The target was a DUF427 domain-containing protein from Nonomuraea terrae, possibly a single domain of the full protein, and the binder was a nanobody.

Target sequence: MKAVAGETVVAEAANEAVVMMEGNVYFPPDSVVAGVLRDSATPYTCPWKGRAQYHDVLVGETVLNDGAWSYPDVNKSAAARVGRDFSGYVAFDGRQVRIEV

Starting nanobody: QVQLQESGGGLVQAGGSLRLSCAASGRTLSNFNVAWFRQTPGKEREFVAAILASKGTTLYADSVKGRLTISRGNAKNTVSLQMNVLKPDDTAVYYCAARDVSSRSLTSYWGQGTQVTVSS

Here is the predicted structure of the unmutated complex.
Amino acid sequence: MKAVAGETVVAEAANEAVVMMEGNVYFPPDSVVAGVLRDSATPYTCPWKGRAQYHDVLVGETVLNDGAWSYPDVNKSAAARVGRDFSGYVAFDGRQVRIEV
Amino acid sequence: QVQLQESGGGLVQAGGSLRLSCAASGRTLSNFNVAWFRQTPGKEREFVAAILASKGTTLYADSVKGRLTISRGNAKNTVSLQMNVLKPDDTAVYYCAARDVSSRSLTSYWGQGTQVTVSS
Repeated sequence: MKAVAGETVVAEAANEAVVMMEGNVYFPPDSVVAGVLRDSATPYTCPWKGRAQYHDVLVGETVLNDGAWSYPDVNKSAAARVGRDFSGYVAFDGRQVRIEV
Repeated sequence: QVQLQESGGGLVQAGGSLRLSCAASGRTLSNFNVAWFRQTPGKEREFVAAILASKGTTLYADSVKGRLTISRGNAKNTVSLQMNVLKPDDTAVYYCAARDVSSRSLTSYWGQGTQVTVSS
């Protein structure tokens, strides 16, 4: 799977390496290209996954504000529900970033 | 902390080759995702190539596919960009960026850049 912002691939992982949750594809952090993400100050806490970290996606002249997010410290119950710890996995906003299978 | 230094830039004729190197000090790059970006005056930095720590996956911008090759030099703690069949459009300052894949922060370290100039 690839996450593509404009014409730039920003993450690429094997299908079995991603986690699918609530219609979003979560990429392992080692699959994310260096230099394309910047932390955002946007606050959010998911009731079951825990505290989110939003990221801007940086592609050429374009900044995709809050185009990605991750859960740095996934709640223990969430990891148990999913069957794996997805702490630090990165999801992308489908309105701003395209997922290619 | 890691410090990155690019080298290998210079002046080259169109059709020629250069090999850029991104050397790290402070920490090994084996657990880092590394990417090359380039920037021309008046434009934003553009993605060129990346190498991921997991499985050594490589990614290339469409504009450079088939001409550029990114690789790791683990013994020298470097990442290299072999640049072949260079064109005047490849003229830019080239930067390497690196991110520790074990870190919870997705912020990258950046080098200072190396100038590549391709004359026609």

The site centered on a short helix, target P29 to S31, and the loop following it, V32 to V36, with neighboring strands and loops around them. The nanobody met this surface with its three complementarity-determining regions (CDRs) and part of its framework. Numbering is sequential along each chain and follows no antibody scheme.

All structures and binding outcomes here were computed rather than measured. Each trial was compared with the parent sequence, meaning the best design up to that point.

The first trial, R104S in CDR3, seemed to do nothing to predicted binding. The arginine had hydrogen-bonded to the backbone of target P72, whereas serine only grazed target P72 and G88. That bond was apparently dispensable, and the parent sequence stayed as it was.

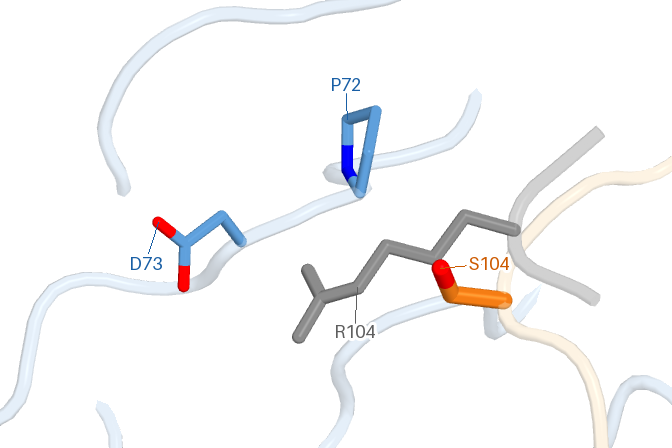
R104S near target P72 and D73, with the old side chain in gray, the new one in orange and target residues in blue. Here and below, any dashes link polar atoms that lie close in one sampled model; a bond that most other predictions lack is treated as absent in the text.

The computed verdict on A35M, in CDR1, was greatly reduced binding. The alanine had rested against target A34, and the variant could not be placed reliably on the target. A methyl group suits a close fit against a loop, so the longer methionine probably lacked room.

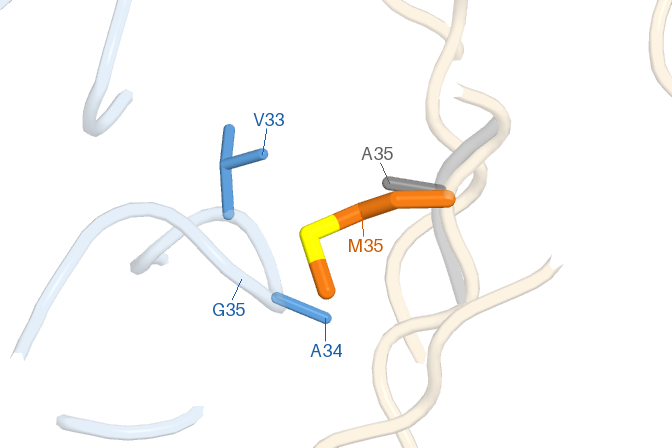
A35M laid onto the parent's pose, beside target V33, A34 and G35.

With N33H, also in CDR1, the binder was predicted to hold the target far less firmly. Asparagine had hydrogen-bonded to the backbone of both target D30 and V32, but histidine kept only the bond to D30. Binder A50 and L52 also lost contact with target V33 and S31, respectively. The compact amide probably matched this stretch of backbone in a way that a ring could not.

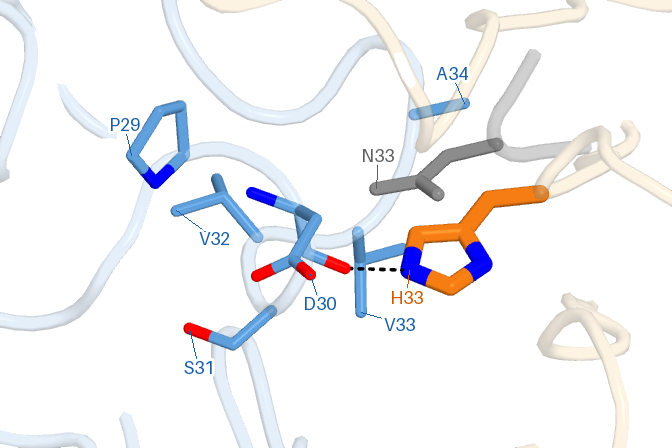
N33H beside target residues P29 to A34.

The predicted effect of S102W on binding was neutral. Neither serine nor tryptophan made steady contact with the target from this CDR3 position, so the large aromatic surface presumably had nothing to bury itself against.

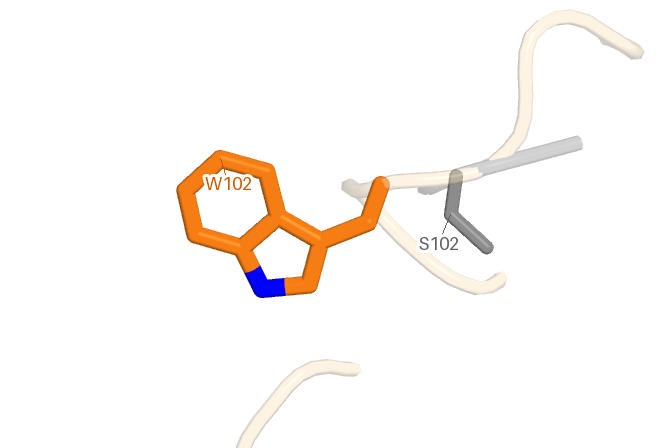
S102W, with no target residue close enough to be drawn.

The L52N change in CDR2 seemed to make no difference to modelled binding. Leucine had leaned on target S31, while asparagine only brushed target D30. New hydrogen bonds elsewhere, from binder S105 and T107 to target D39 and from binder E44 to the backbone of target E61, may have offset the lost packing.

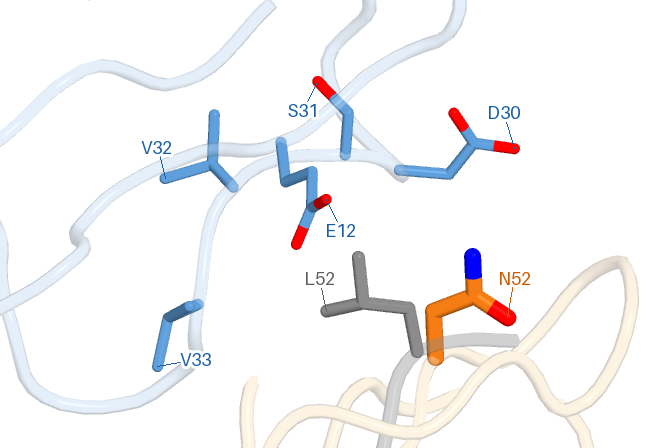
L52N near target D30, S31 and V33.

For L106R in CDR3, the predicted verdict was reduced binding. Leucine had nestled against target L37 and H55. Arginine kept H55 and hydrogen-bonded to the backbone of target G88, but gave up L37. Bringing a long, charged side chain into this partly hydrophobic patch may have cost more than the new bond returned.

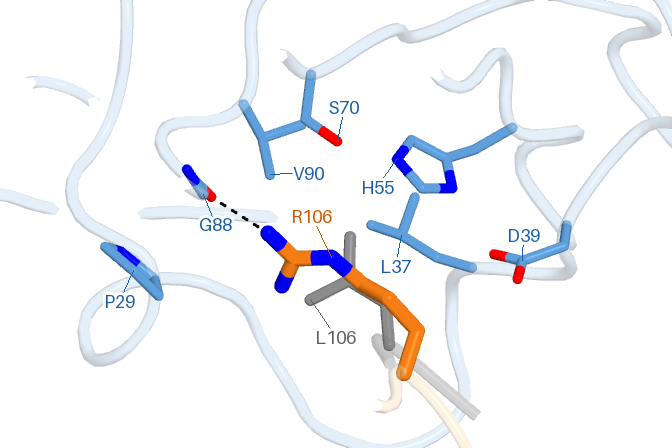
L106R among target L37, H55, G88 and V90.

With L59K in CDR2, the binder held the target about as firmly in the model. Leucine had touched target V9 and E12; lysine kept V9 and formed a salt bridge with E12. Such a pair can yield little, since both charges must give up some water. Binder S54 also lost its hydrogen bond to target D30.

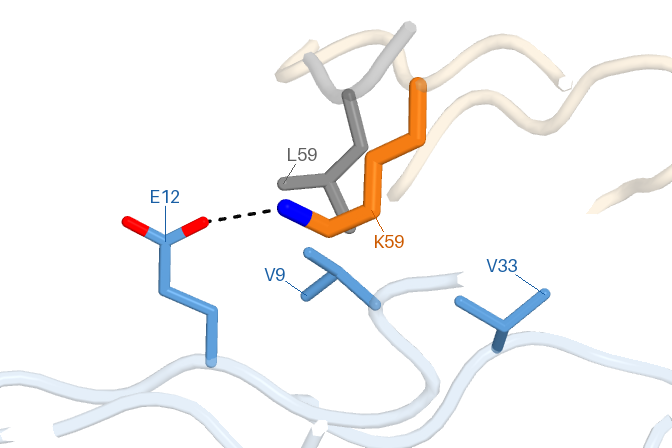
L59K beside target V9 and E12.

The combined effect of L52W in CDR2 and R99F in CDR3 on predicted binding was strongly detrimental. In the parent sequence, L52 had touched target S31 and R99 had hydrogen-bonded to the backbone of target P29. The variant had no dependable pose. Tryptophan may have crowded the helix, and a phenylalanine side chain cannot donate that hydrogen bond, but the trial could not separate these possibilities.

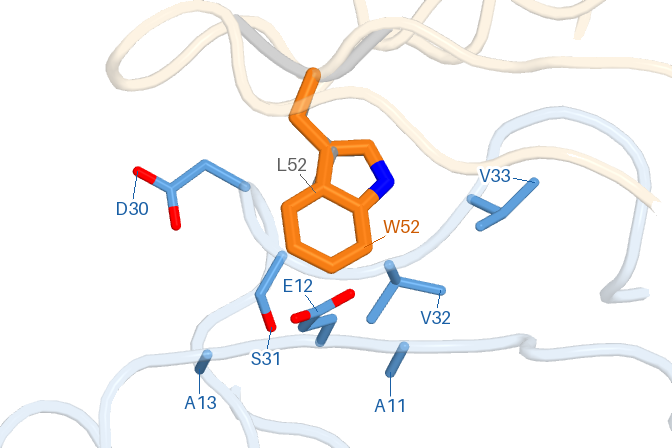
L52W laid onto the parent's pose, near target E12 and D30 to V33.

Together, N33F and L52R seemed to hurt predicted binding badly. Phenylalanine lay against target V32 and V33 but made none of the asparagine's backbone hydrogen bonds. Arginine traded the leucine's contact with target S31 for a salt bridge and a backbone hydrogen bond with target D30, while binder S54 lost its hold on that residue. Losing N33 was a plausible cause, given N33H, although neither mutation was tested alone.

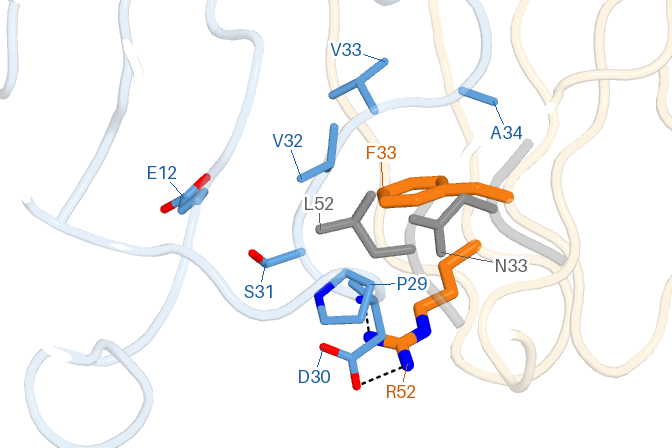
N33F and L52R around target D30, S31, V32 and V33.

The computed verdict on S108T, in CDR3, was essentially unchanged binding. Serine had hydrogen-bonded to the backbone of target G35, which threonine only skimmed. This bond, too, appeared expendable, at least when the replacement was small and polar.

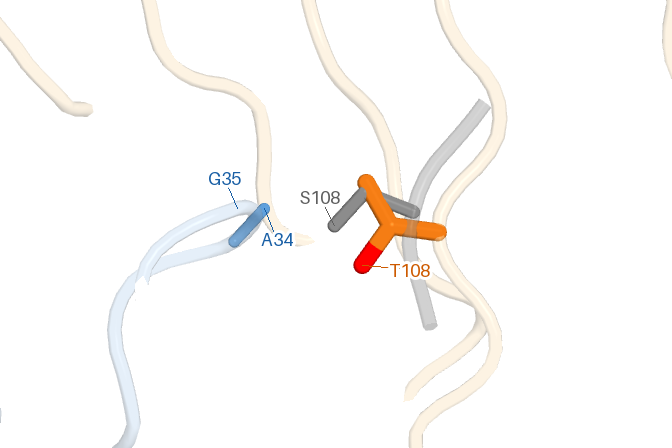
S108T next to target A34 and G35.

With L59H and S108I, the binder was expected to hold the target much less firmly. Histidine kept the leucine's contacts with target V9 and E12 and added a hydrogen bond to E12. Isoleucine pressed against target G35 in place of the serine's hydrogen bond. Elsewhere, binder R99 lost its bond to target P29, S54 its bond to target D30, and L106 its contact with target L37. The bulkier isoleucine may have shifted CDR3, but the blame could not be assigned to either mutation.

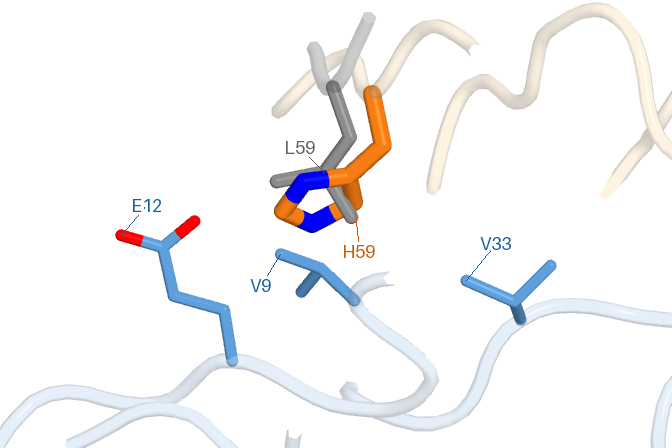
L59H beside target V9, E12 and V33.

The effect of L59N and S102T on predicted binding was favorable. Asparagine kept the leucine's contact with target V9 and released E12, while threonine, like the serine before it, had no lasting target contact. Binder R99 and L106 settled against target P29, and binder L52 reached target V33, although S54 let go of target D30. A better seat on the central helix and loop may have explained the gain, but neither mutation could be credited alone. Both were carried into the new parent sequence.

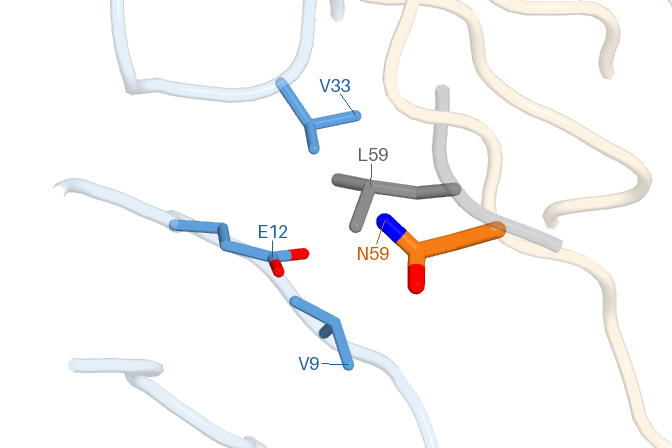
L59N near target V9, E12 and V33.

Made in this background, R104S seemed to leave computed binding where it was. Here the arginine had only fleetingly touched target P72, S87 and G88, and serine just brushed G88, so there was probably little to lose.

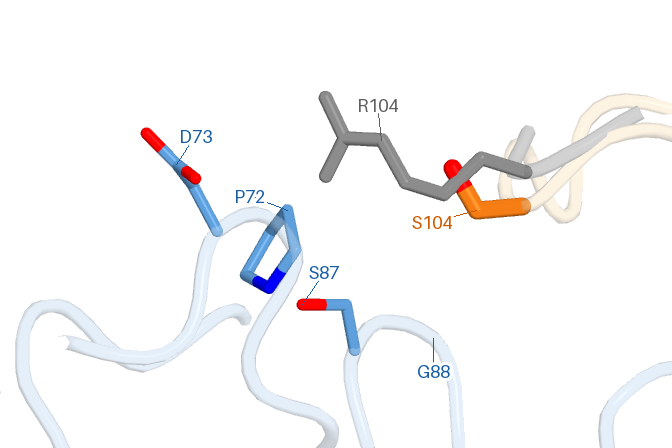
R104S near target P72, D73, S87 and G88.

The verdict on L106G was no real change in predicted binding. Leucine had sat against target P29, H55 and V90, and glycine made no steady contact. Binder R99 shifted its packing from target P29 to V32 and A34, perhaps compensating. Read alongside L106R, this suggested that the patch tolerated being left empty better than being given an arginine. The parent sequence kept its leucine.

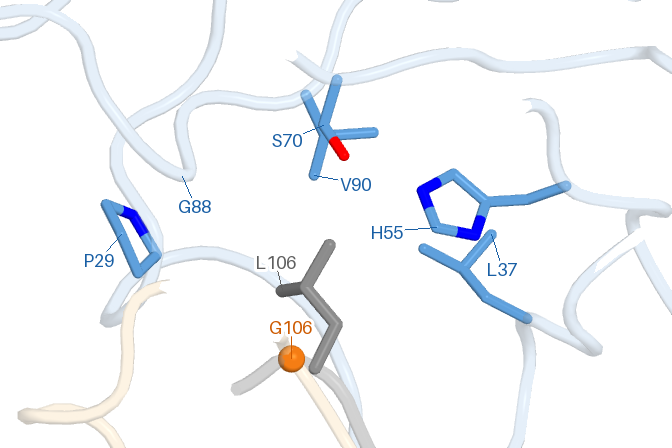
L106G near target P29, H55 and V90.

With A35Y, the binder's predicted hold on the target was far weaker. Tyrosine replaced the alanine that lay against target A34, and no trustworthy pose emerged. As with methionine, the likely reason was too much bulk where the surfaces met closely.

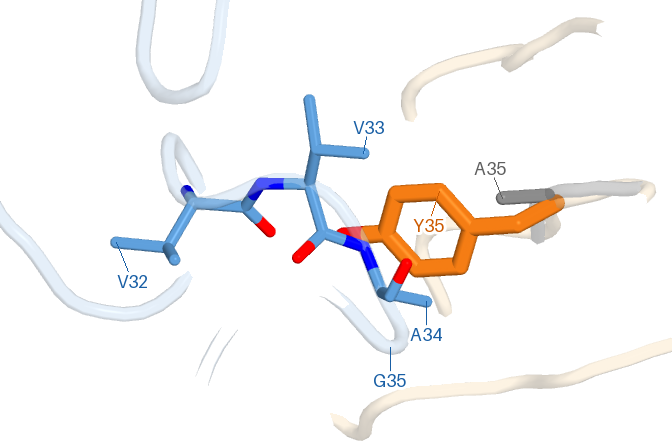
A35Y laid onto the parent's pose, beside target V32 to G35.

The modelled effect of S54R, in CDR2, was favorable. In this parent sequence the serine had no steady target contact, whereas arginine lay along target D30 and formed a salt bridge with it. Its length and positive charge plausibly let it reach the acidic side chain without disturbing neighbors, as no other contacts changed. S54R was carried forward.

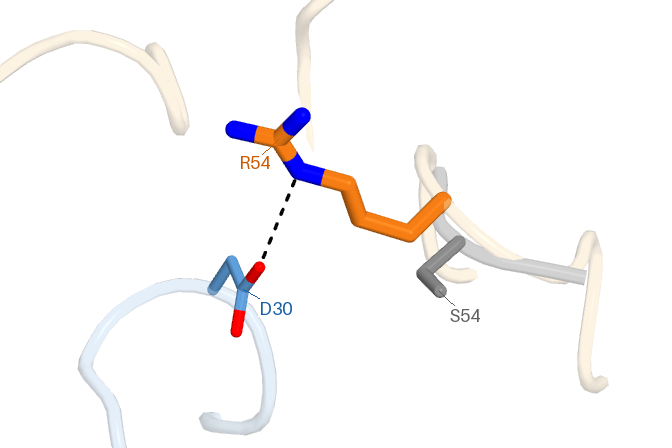
S54R with target D30.

The V101T change in CDR3 seemed to help predicted binding. Valine and threonine both rested on target D30, and framework F47 of the binder gained contacts with target V33 and V59. Threonine has nearly the shape of valine, and its hydroxyl may have made it a better neighbor for an aspartate. No new hydrogen bond appeared there, however, so the contacts explained the gain only in part. V101T joined the parent sequence.

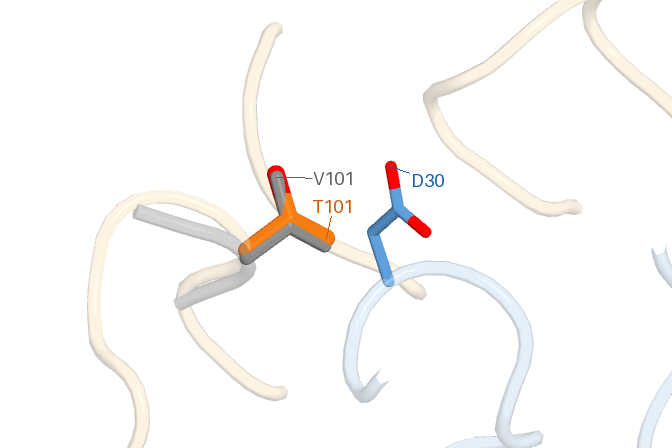
V101T with target D30.

The computed verdict on R104S in this parent sequence was reduced binding. The arginine now lay against target S87 and hydrogen-bonded to it, while serine made only glancing contact with target P29, S87 and G88. Binder F47 also lost its packing and backbone hydrogen bond with target V59. The same mutation had been neutral twice before, which suggested that the arginine's value depended on the surrounding design and on its engaging S87.

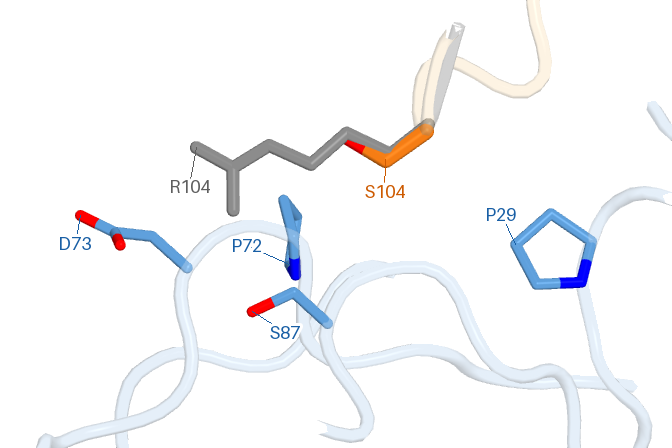
R104S near target P29, P72, D73 and S87.

The best design overall therefore carried S54R, L59N, V101T and S102T. It was predicted to bind far better than the starting nanobody, and its interface was modelled with confidence.

Final nanobody: QVQLQESGGGLVQAGGSLRLSCAASGRTLSNFNVAWFRQTPGKEREFVAAILARKGTTNYADSVKGRLTISRGNAKNTVSLQMNVLKPDDTAVYYCAARDTTSRSLTSYWGQGTQVTVSS

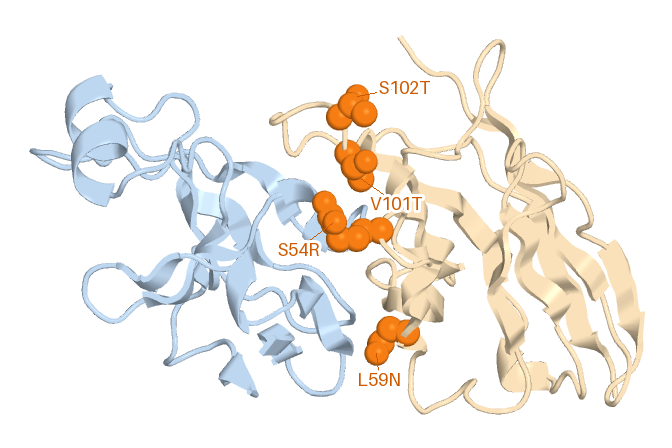
The final complex, with the target in pale blue, the binder in pale orange and side chains that differ from the start as orange spheres.

Taken together, the predictions favored a close fit to target P29 through G35. That meant asparagine at binder position 33, hydrogen-bonding to the backbone of target D30 and V32, and a residue as small as alanine at 35, facing target A34. Around target D30, they favored arginine at binder 54 for a salt bridge and threonine over valine at 101. Arginine at 104 was worth keeping once it engaged target S87.

The final model also had binder R99 bonded to the backbone of target P29, and binder F37, F47, A50 and W110 covering target V33 to V36, though none was tested alone. Binder positions 52, 106 and 108 tolerated the smaller or similar residues tried there. Asparagine at 59 and threonine at 102 were favored only as a pair.

The predictions argued against bulk at binder 35, rings at 33 and arginine at 106. They also disfavored the pairs L52W with R99F and L59H with S108I. Above all, an added salt bridge or hydrogen bond did not by itself improve predicted binding, so the designs to prefer are those that add one while preserving the fit to the target's central helix and loop.